Designing a minibinder against a bacterial DUF1844 domain-containing protein

Target sequence: MAADNTAKTIAASRELQKRVGTGEIDEKVVKKAQTVMDTNTVDFGPLARPYLTALTTAVAEARKVPGVMDKQTVETLSVPIMNLKANAATFNYSLISGLTGVVLTFIESHEKPGRKTLQVVELLNKTIMLLVARKMTGDGGEIGNALQKAFKDVCRWCIEKEA

Starting binder: MKYKKLSKKSKYEKILELYELVVKNKELSKKEKKVLLEAFEGLAEVYKDEEEFKNSSIKIEEKDGIITIYGYYKGKLVLKLKLN

Predicted starting complex, target first:
Amino acid sequence: MAADNTAKTIAASRELQKRVGTGEIDEKVVKKAQTVMDTNTVDFGPLARPYLTALTTAVAEARKVPGVMDKQTVETLSVPIMNLKANAATFNYSLISGLTGVVLTFIESHEKPGRKTLQVVELLNKTIMLLVARKMTGDGGEIGNALQKAFKDVCRWCIEKEA
Amino acid sequence: MKYKKLSKKSKYEKILELYELVVKNKELSKKEKKVLLEAFEGLAEVYKDEEEFKNSSIKIEEKDGIITIYGYYKGKLVLKLKLN
């Protein structure tokens, strides 16, 4: 078995295609893959970097235009955040997944996202960069919960300020 | 008659509570705590122009490997925490 090709940060779509292509899903292969994802603190950095870069670029571009962001601009922010959320959950970065979820819900419900919304998205981006750099996996326990509540509070405040 | 909360914490007070919570935590490493403290500074920056943050500050000093956090409100020291 070629561990480097099958074990870690290999694109999920390629692994799915291999399994479908063999016809029968071997329970040992599924169990091994699940164990690697559950117990392995695989370097999430390389996986996260394209989306963090895309988000940095999207924030910079959005900042050039004052006022309420149009739907296309909002989508350039939300797509990288959605990908970060999905990948973080897969690789045991539950706090990152929670924070991205909070901000996504806020973005999706906000009718007039403006400058303060951009500040919150930029804060999220920087926070994820820090969590990735320090390999802070898991949900962060009590503190992770408090951080998520703080992000919920600032998101709620942004909607009030930008109503 | 509508329900009213018995106490209402300012955004500044909530951020100071986050700092205290992180510093007191016994499961996180010093490096992990620094990450979270930096995130909380970012939250304060988002709020910086709000009336609640007028005349307030949070200062972080590192000396001899000890991080000390000072919270000031209206010129008065309201929080002092040490992270070893």

All structures and binding outcomes here came from computation, and none was measured.

1. The first round paired L21K with V22A in the binder's first helix. Leu21 had rested against the target's Glu142 and Ile143, and Val22 against Ile143. With these mutations introduced, predicted affinity fell sharply. No reliable bound arrangement emerged, perhaps because a charged lysine and a small alanine covered the greasy Ile143 poorly.

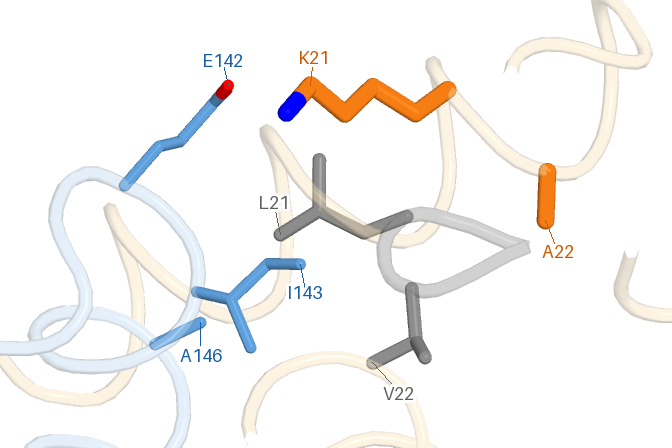
L21K and V22A overlaid on the earlier pose near Glu142, Ile143 and Ala146, with old side chains gray, new ones orange and target residues blue. Dashes in these pictures mark polar contacts in a single prediction; the text goes by what most predictions agree on, which may be fewer bonds.

2. E32D, L36G and L43R changed the second helix. Glu32 had touched the target's Met136, Leu36 its Met136 and Ile143, and Leu43 its Leu123 and Val154. What this variant did to modelled binding was greatly reduce it. Its placement was uncertain, but glycine probably removed packing and weakened the helix, while arginine brought charge to a hydrophobic surface.

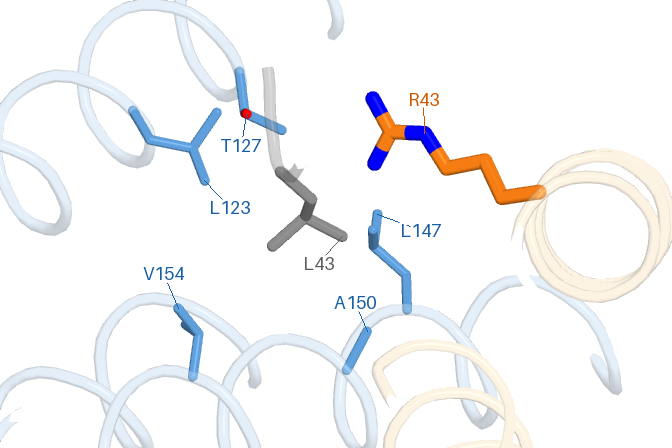
L43R overlaid on the earlier pose near the target's Leu123, Leu147 and Val154.

3. Next, L21K came with N55G. Leu21 lay on the target's Glu142 and Ile143, while the loop residue Asn55 had no lasting target contact. Against the running best, still the starting design, the pair was predicted to make a far poorer binder. Again no dependable pose appeared. Lys21 was the likelier cause, although glycine could have affected the fold.

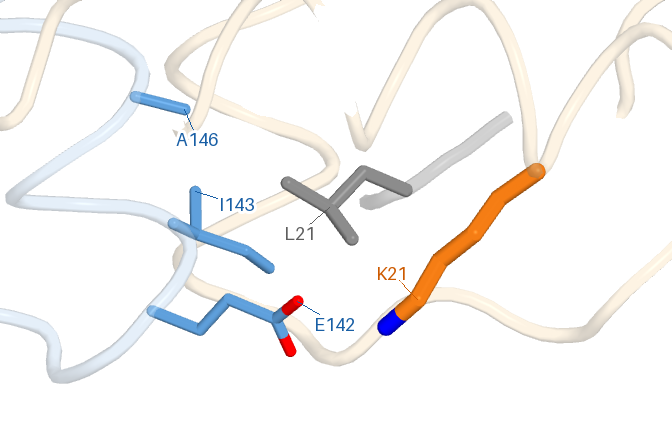
L21K overlaid on the earlier pose beside the target's Glu142 and Ile143.

4. V22I and V46I each enlarged a valine. Val22 had touched the target's Ile143, and Val46 its Gln119, Leu123 and Trp157. The mutations made the binder bind better in the prediction, and both were carried forward. Ile22 only grazed Ile143, but Ile46 packed against Gln119, Val120, Val154 and Trp157 and formed a backbone hydrogen bond with Lys116. Fuller packing there plausibly explained the gain, although the binder's Glu27, Leu28 and Glu32 also picked up the target's Arg134.

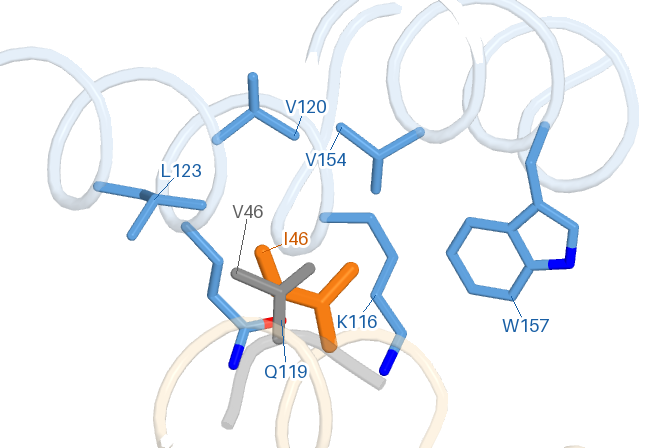
V46I among the target's Lys116, Gln119, Val120, Leu123, Val154 and Trp157.

5. This round combined K14H, L21V and E32Q. Lys14 had formed a salt bridge with the target's Asp153, Leu21 had touched Glu142, and Glu32 had paired with Arg134. Predicted affinity went down steeply. The binder shifted, with His14 hydrogen bonding to Asp153 and touching Lys149, Val21 meeting Glu142 and Ile143, and Gln32 lying on Arg134. Losing both charge pairs may have hurt, as may shortening the leucine.

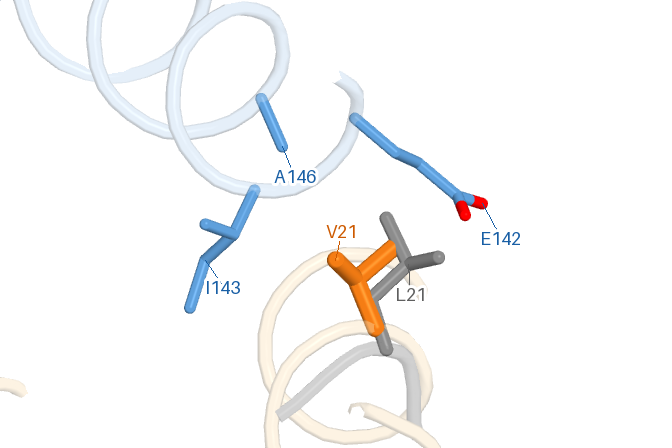
L21V beside the target's Glu142, Ile143 and Ala146.

6. K31E, E32Y and L36F all fell in the second helix. Lys31 had no steady partner, Glu32 paired with the target's Arg134, and Leu36 touched Leu130. The mutations left the binder's computed hold tighter, and this variant became the running best. In a shifted pose, Glu31 took over the salt bridge, Tyr32 lay on Arg134 and Met136, and Phe36 nestled among Leu95, Met136, Ile143, Gly144 and Leu147. The rings seemed to suit this largely nonpolar patch, though no single mutation could be credited.

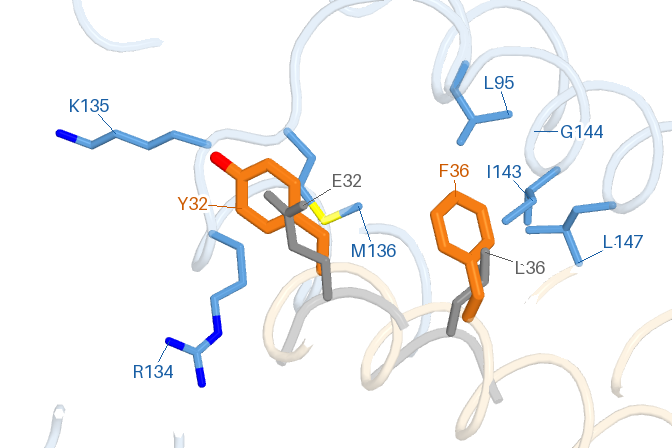
L36F and E32Y near the target's Leu95, Arg134, Met136, Ile143 and Leu147, with the old binder overlaid on the new pose.

7. L21R was tried with Y47Q. Leu21 had covered the target's Glu142 and Ile143, while Tyr47 had packed on Val154 and Trp157 and hydrogen bonded to the Val154 backbone. With these introduced, modelled affinity fell. Arg21 gained a salt bridge to Glu142 but left Ile143, and Gln47 kept only Trp157. The new charge pair apparently could not repay the lost packing.

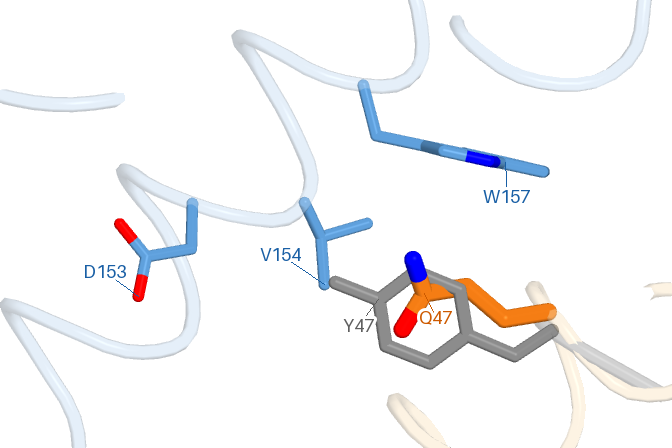
Y47Q near the target's Asp153, Val154 and Trp157.

8. K14R and Y32Q then accompanied Y47Q. Lys14 had paired with the target's Asp153, Tyr32 had lain on Arg134 and Met136, and Tyr47 had held Val154 and Trp157. Their predicted effect was to reduce binding. Arg14 found no steady partner, Gln32 retained just Met136, and Gln47 kept both neighbours without the hydrogen bond. The glutamines probably offered less packing surface than the rings had.

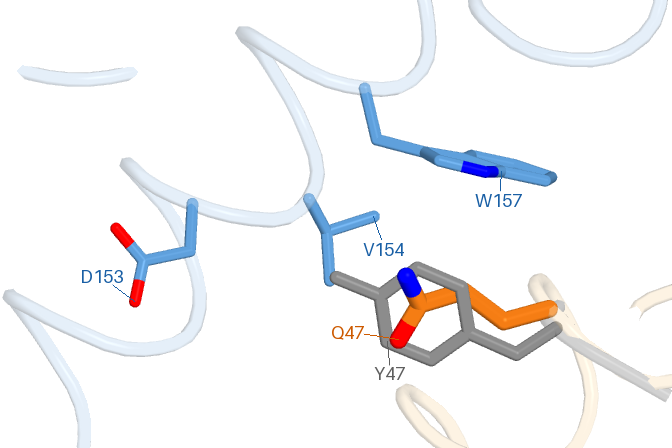
Y47Q alongside the target's Val154 and Trp157.

9. Y47Q was also combined with E50D and N84K. Beside Tyr47's site on the target's Val154 and Trp157, Glu50 had contacted Trp157 and formed a salt bridge with Lys161. Asn84 had no stable partner. Against the running best, this was predicted to be a poorer binder. Gln47 again lacked the backbone hydrogen bond, the shorter Asp50 kept Trp157 but missed Lys161, and Lys84 remained unengaged. Gln47's repeated showing suggested that tyrosine mattered, though it was never changed alone.

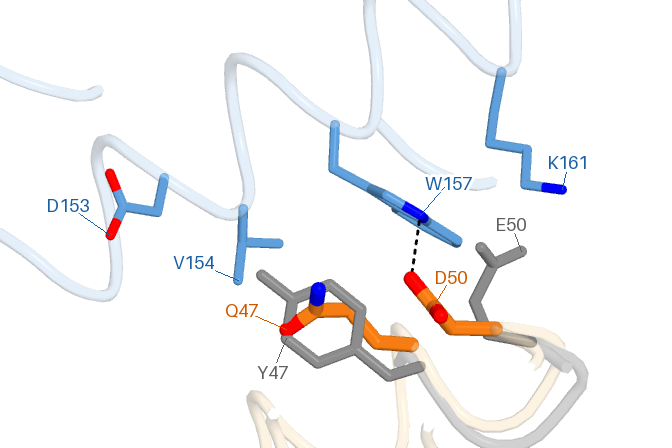
Y47Q and E50D near the target's Val154, Trp157 and Lys161.

10. The next mutations were L21K, E31T and I46Y. Leu21 had touched the target's Glu142 and Ile143, Glu31 had paired with Arg134, and Ile46 had sat among Lys116, Gln119, Val120, Leu123, Val154 and Trp157. The variant was computed to bind worse. Lys21 traded Ile143 for a salt bridge to Glu142, Thr31 merely touched Arg134, and Tyr46 kept most neighbours but lost Leu123. Poorer hydrophobic fit was a plausible cause.

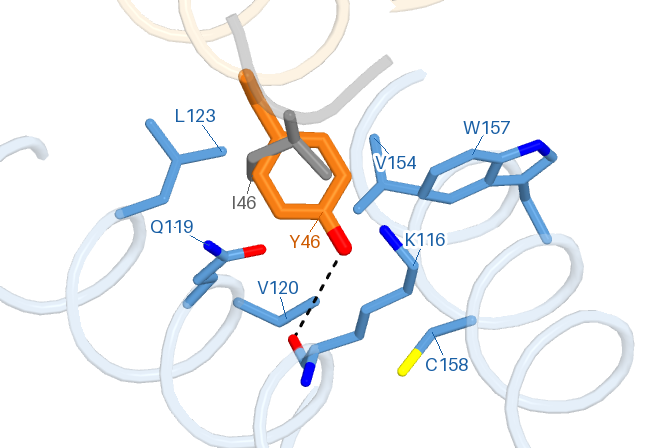
I46Y among the target's Lys116, Val120, Leu123, Val154 and Trp157.

11. E31K, F36L and I46V restored starting residues. Glu31 had paired with the target's Arg134, Phe36 had filled the patch around Met136, and Ile46 had stretched from Lys116 to Trp157. Predicted affinity dropped heavily. Lys31 reached Arg134's backbone but set like charges together, Leu36 held only Ile143, and Val46 lost Lys116 and Val120. Repulsion and thinner packing may both have contributed.

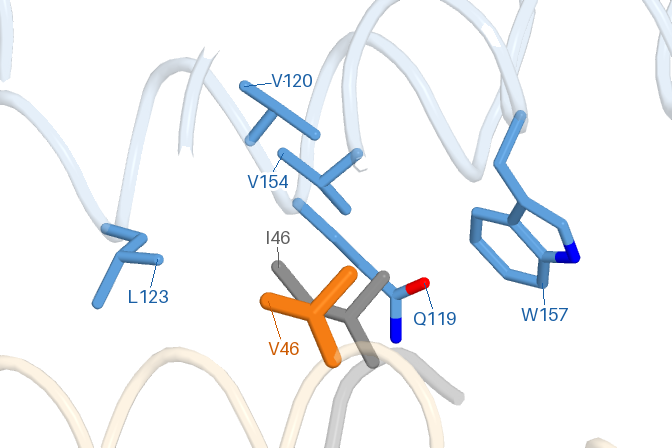
I46V near the target's Gln119, Val120, Leu123, Val154 and Trp157.

12. L21Y joined E31K and I46V, replacing the residues that met the target's Glu142 and Ile143, its Arg134, and its surface around Val120. The trio left the modelled hold much looser. Tyr21 hydrogen bonded to Glu142 and retained Ile143, Lys31 lay against Arg134, and Val46 kept only Gln119 and Val154. Since Phe36 was still present, the mutations shared with the previous round looked costly, though Tyr21 may have added to the damage.

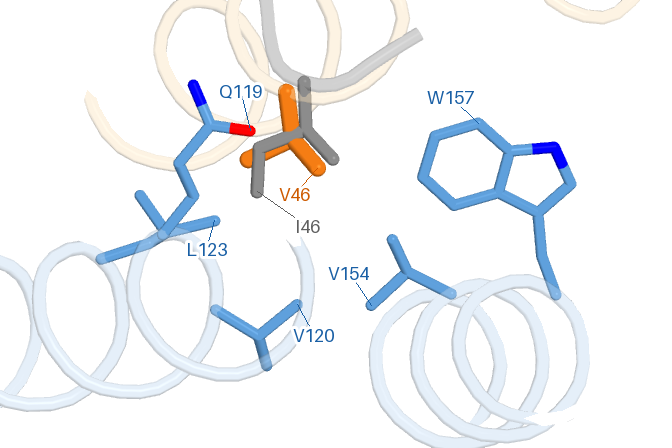
I46V with the target's Gln119, Val120, Val154 and Trp157.

13. A39I came with E62Q. Ala39 had touched the target's Leu147, and Glu62, on a strand, had no steady target contact. With both introduced, predicted affinity held about level, and the running best stayed. Gln62 remained unengaged. Ile39 added Thr127, but the binder's Val35 lost Leu131 and Phe36 lost Gly144, so gains and losses may have cancelled.

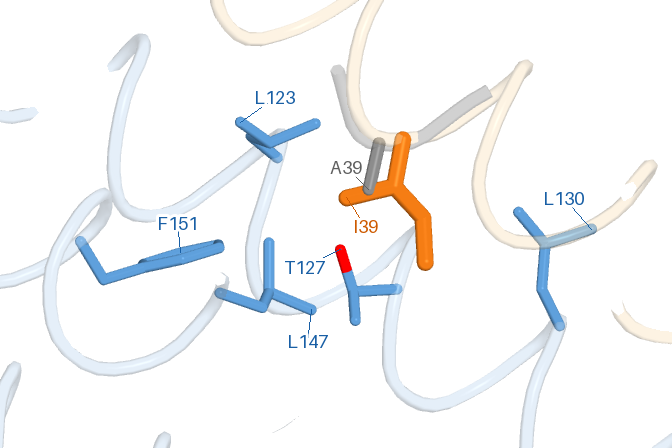
A39I near the target's Thr127, Leu130 and Leu147.

14. L18I and E31L replaced residues that had touched the target's Ala146 and paired with its Arg134, respectively. They did essentially nothing to computed binding and were not kept. Ile18 had no steady contact, Leu31 only brushed Arg134, and the binder's Lys14 lost Asp153. Evidently neither salt bridge was indispensable.

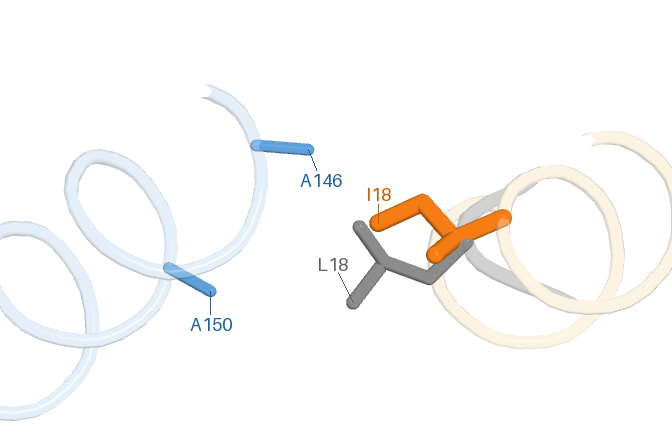
L18I near the target's Ala146 and Ala150.

15. F36L was paired with L43I. Phe36 had sat among the target's Leu95, Met136, Ile143, Gly144 and Leu147, and Leu43 on Leu123 and Val154. Against the running best, the result was a poorer binder by prediction. Leu36 again reached only Ile143, and Ile43 moved onto Ala150 and Phe151. With hydrophobic character preserved, size and shape likely made the difference.

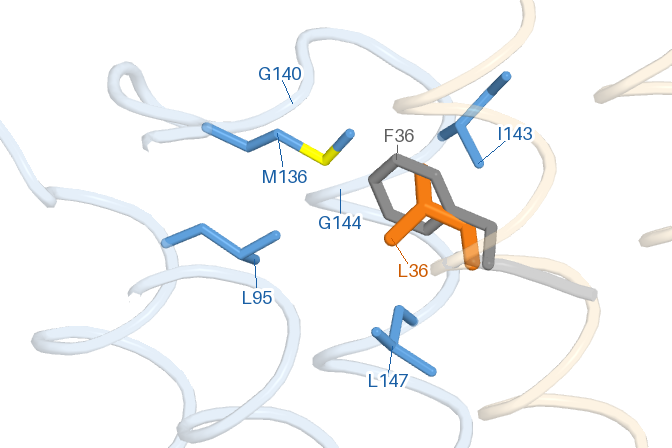
F36L among the target's Leu95, Met136, Ile143, Gly144 and Leu147.

16. L28E, Y32F and K34P came next. Leu28 had grazed the target's Ile143, Tyr32 had lain on Arg134 and Met136, and Lys34 had no lasting partner. The variant was predicted to bind far worse. Glu28 made no steady contact, Phe32 kept only Met136, Pro34 touched Arg134, and the binder's Glu31 lost its salt bridge. These modest changes hardly explained the drop, but proline may have disrupted the second helix.

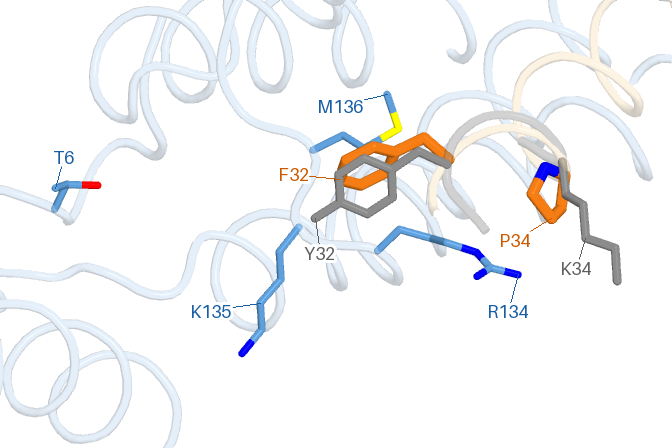
Y32F and K34P near the target's Arg134, Lys135 and Met136.

17. E31Y, K34S and V35I were tried together. Glu31 had paired with the target's Arg134, Lys34 had been unengaged, and Val35 had packed on Leu130, Leu131 and Met136. Predicted affinity stayed about the same, and the running best stood. Tyr31 and Ser34 both hydrogen bonded with Arg134, and Ile35 added it to valine's contacts. Neutral partners apparently served this arginine about as well as the salt bridge.

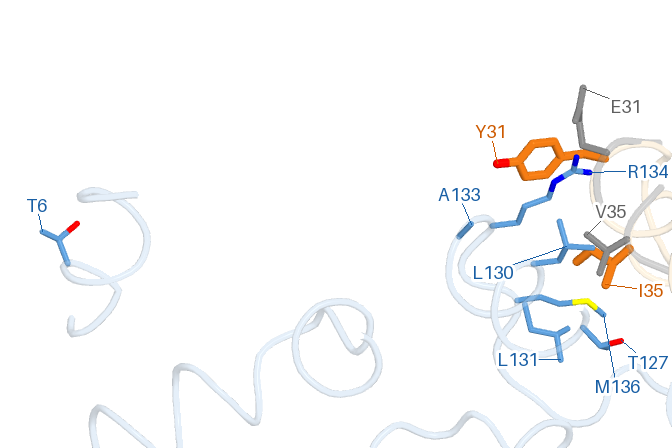
V35I and E31Y near the target's Leu130, Leu131, Arg134 and Met136.

The best design overall came from round 6 and carried V22I, K31E, E32Y, L36F and V46I. It was predicted to bind far better than the start, with a confidently modelled interface.

Final binder: MKYKKLSKKSKYEKILELYELIVKNKELSKEYKKVFLEAFEGLAEIYKDEEEFKNSSIKIEEKDGIITIYGYYKGKLVLKLKLN

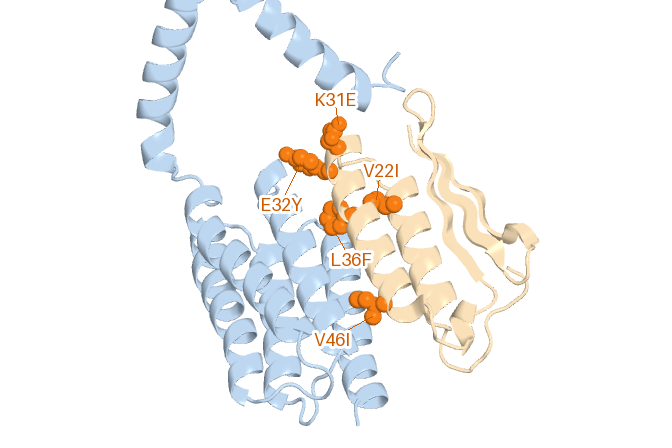
The final complex, with the target pale blue, the binder pale orange and side chains that differ from the start as orange spheres.

Although mutations always came in groups, the predictions favored well-fitted hydrophobic side chains along the binder's second helix. At one end, Phe36 filled the target's patch around Met136, Ile143 and Leu147, supported by Tyr32 and valine or isoleucine at 35. At the other, Leu43, Ile46 and Tyr47 covered the surface formed by the target's Val120, Leu123, Val154 and Trp157, with Glu50 reaching Lys161. On the first helix, they favored Leu21 beside the target's Ile143. Binder position 31 accepted acidic, aliphatic or aromatic residues near the target's Arg134, and positions 18 and 39 tolerated isoleucine.

The predictions argued against smaller side chains at binder positions 36 and 46, tyrosine at 46, glutamine at 47, positive charge at 21, 31 or 43, and glycine or proline within the second helix. Above all, they favored keeping close nonpolar packing over trading it for a salt bridge.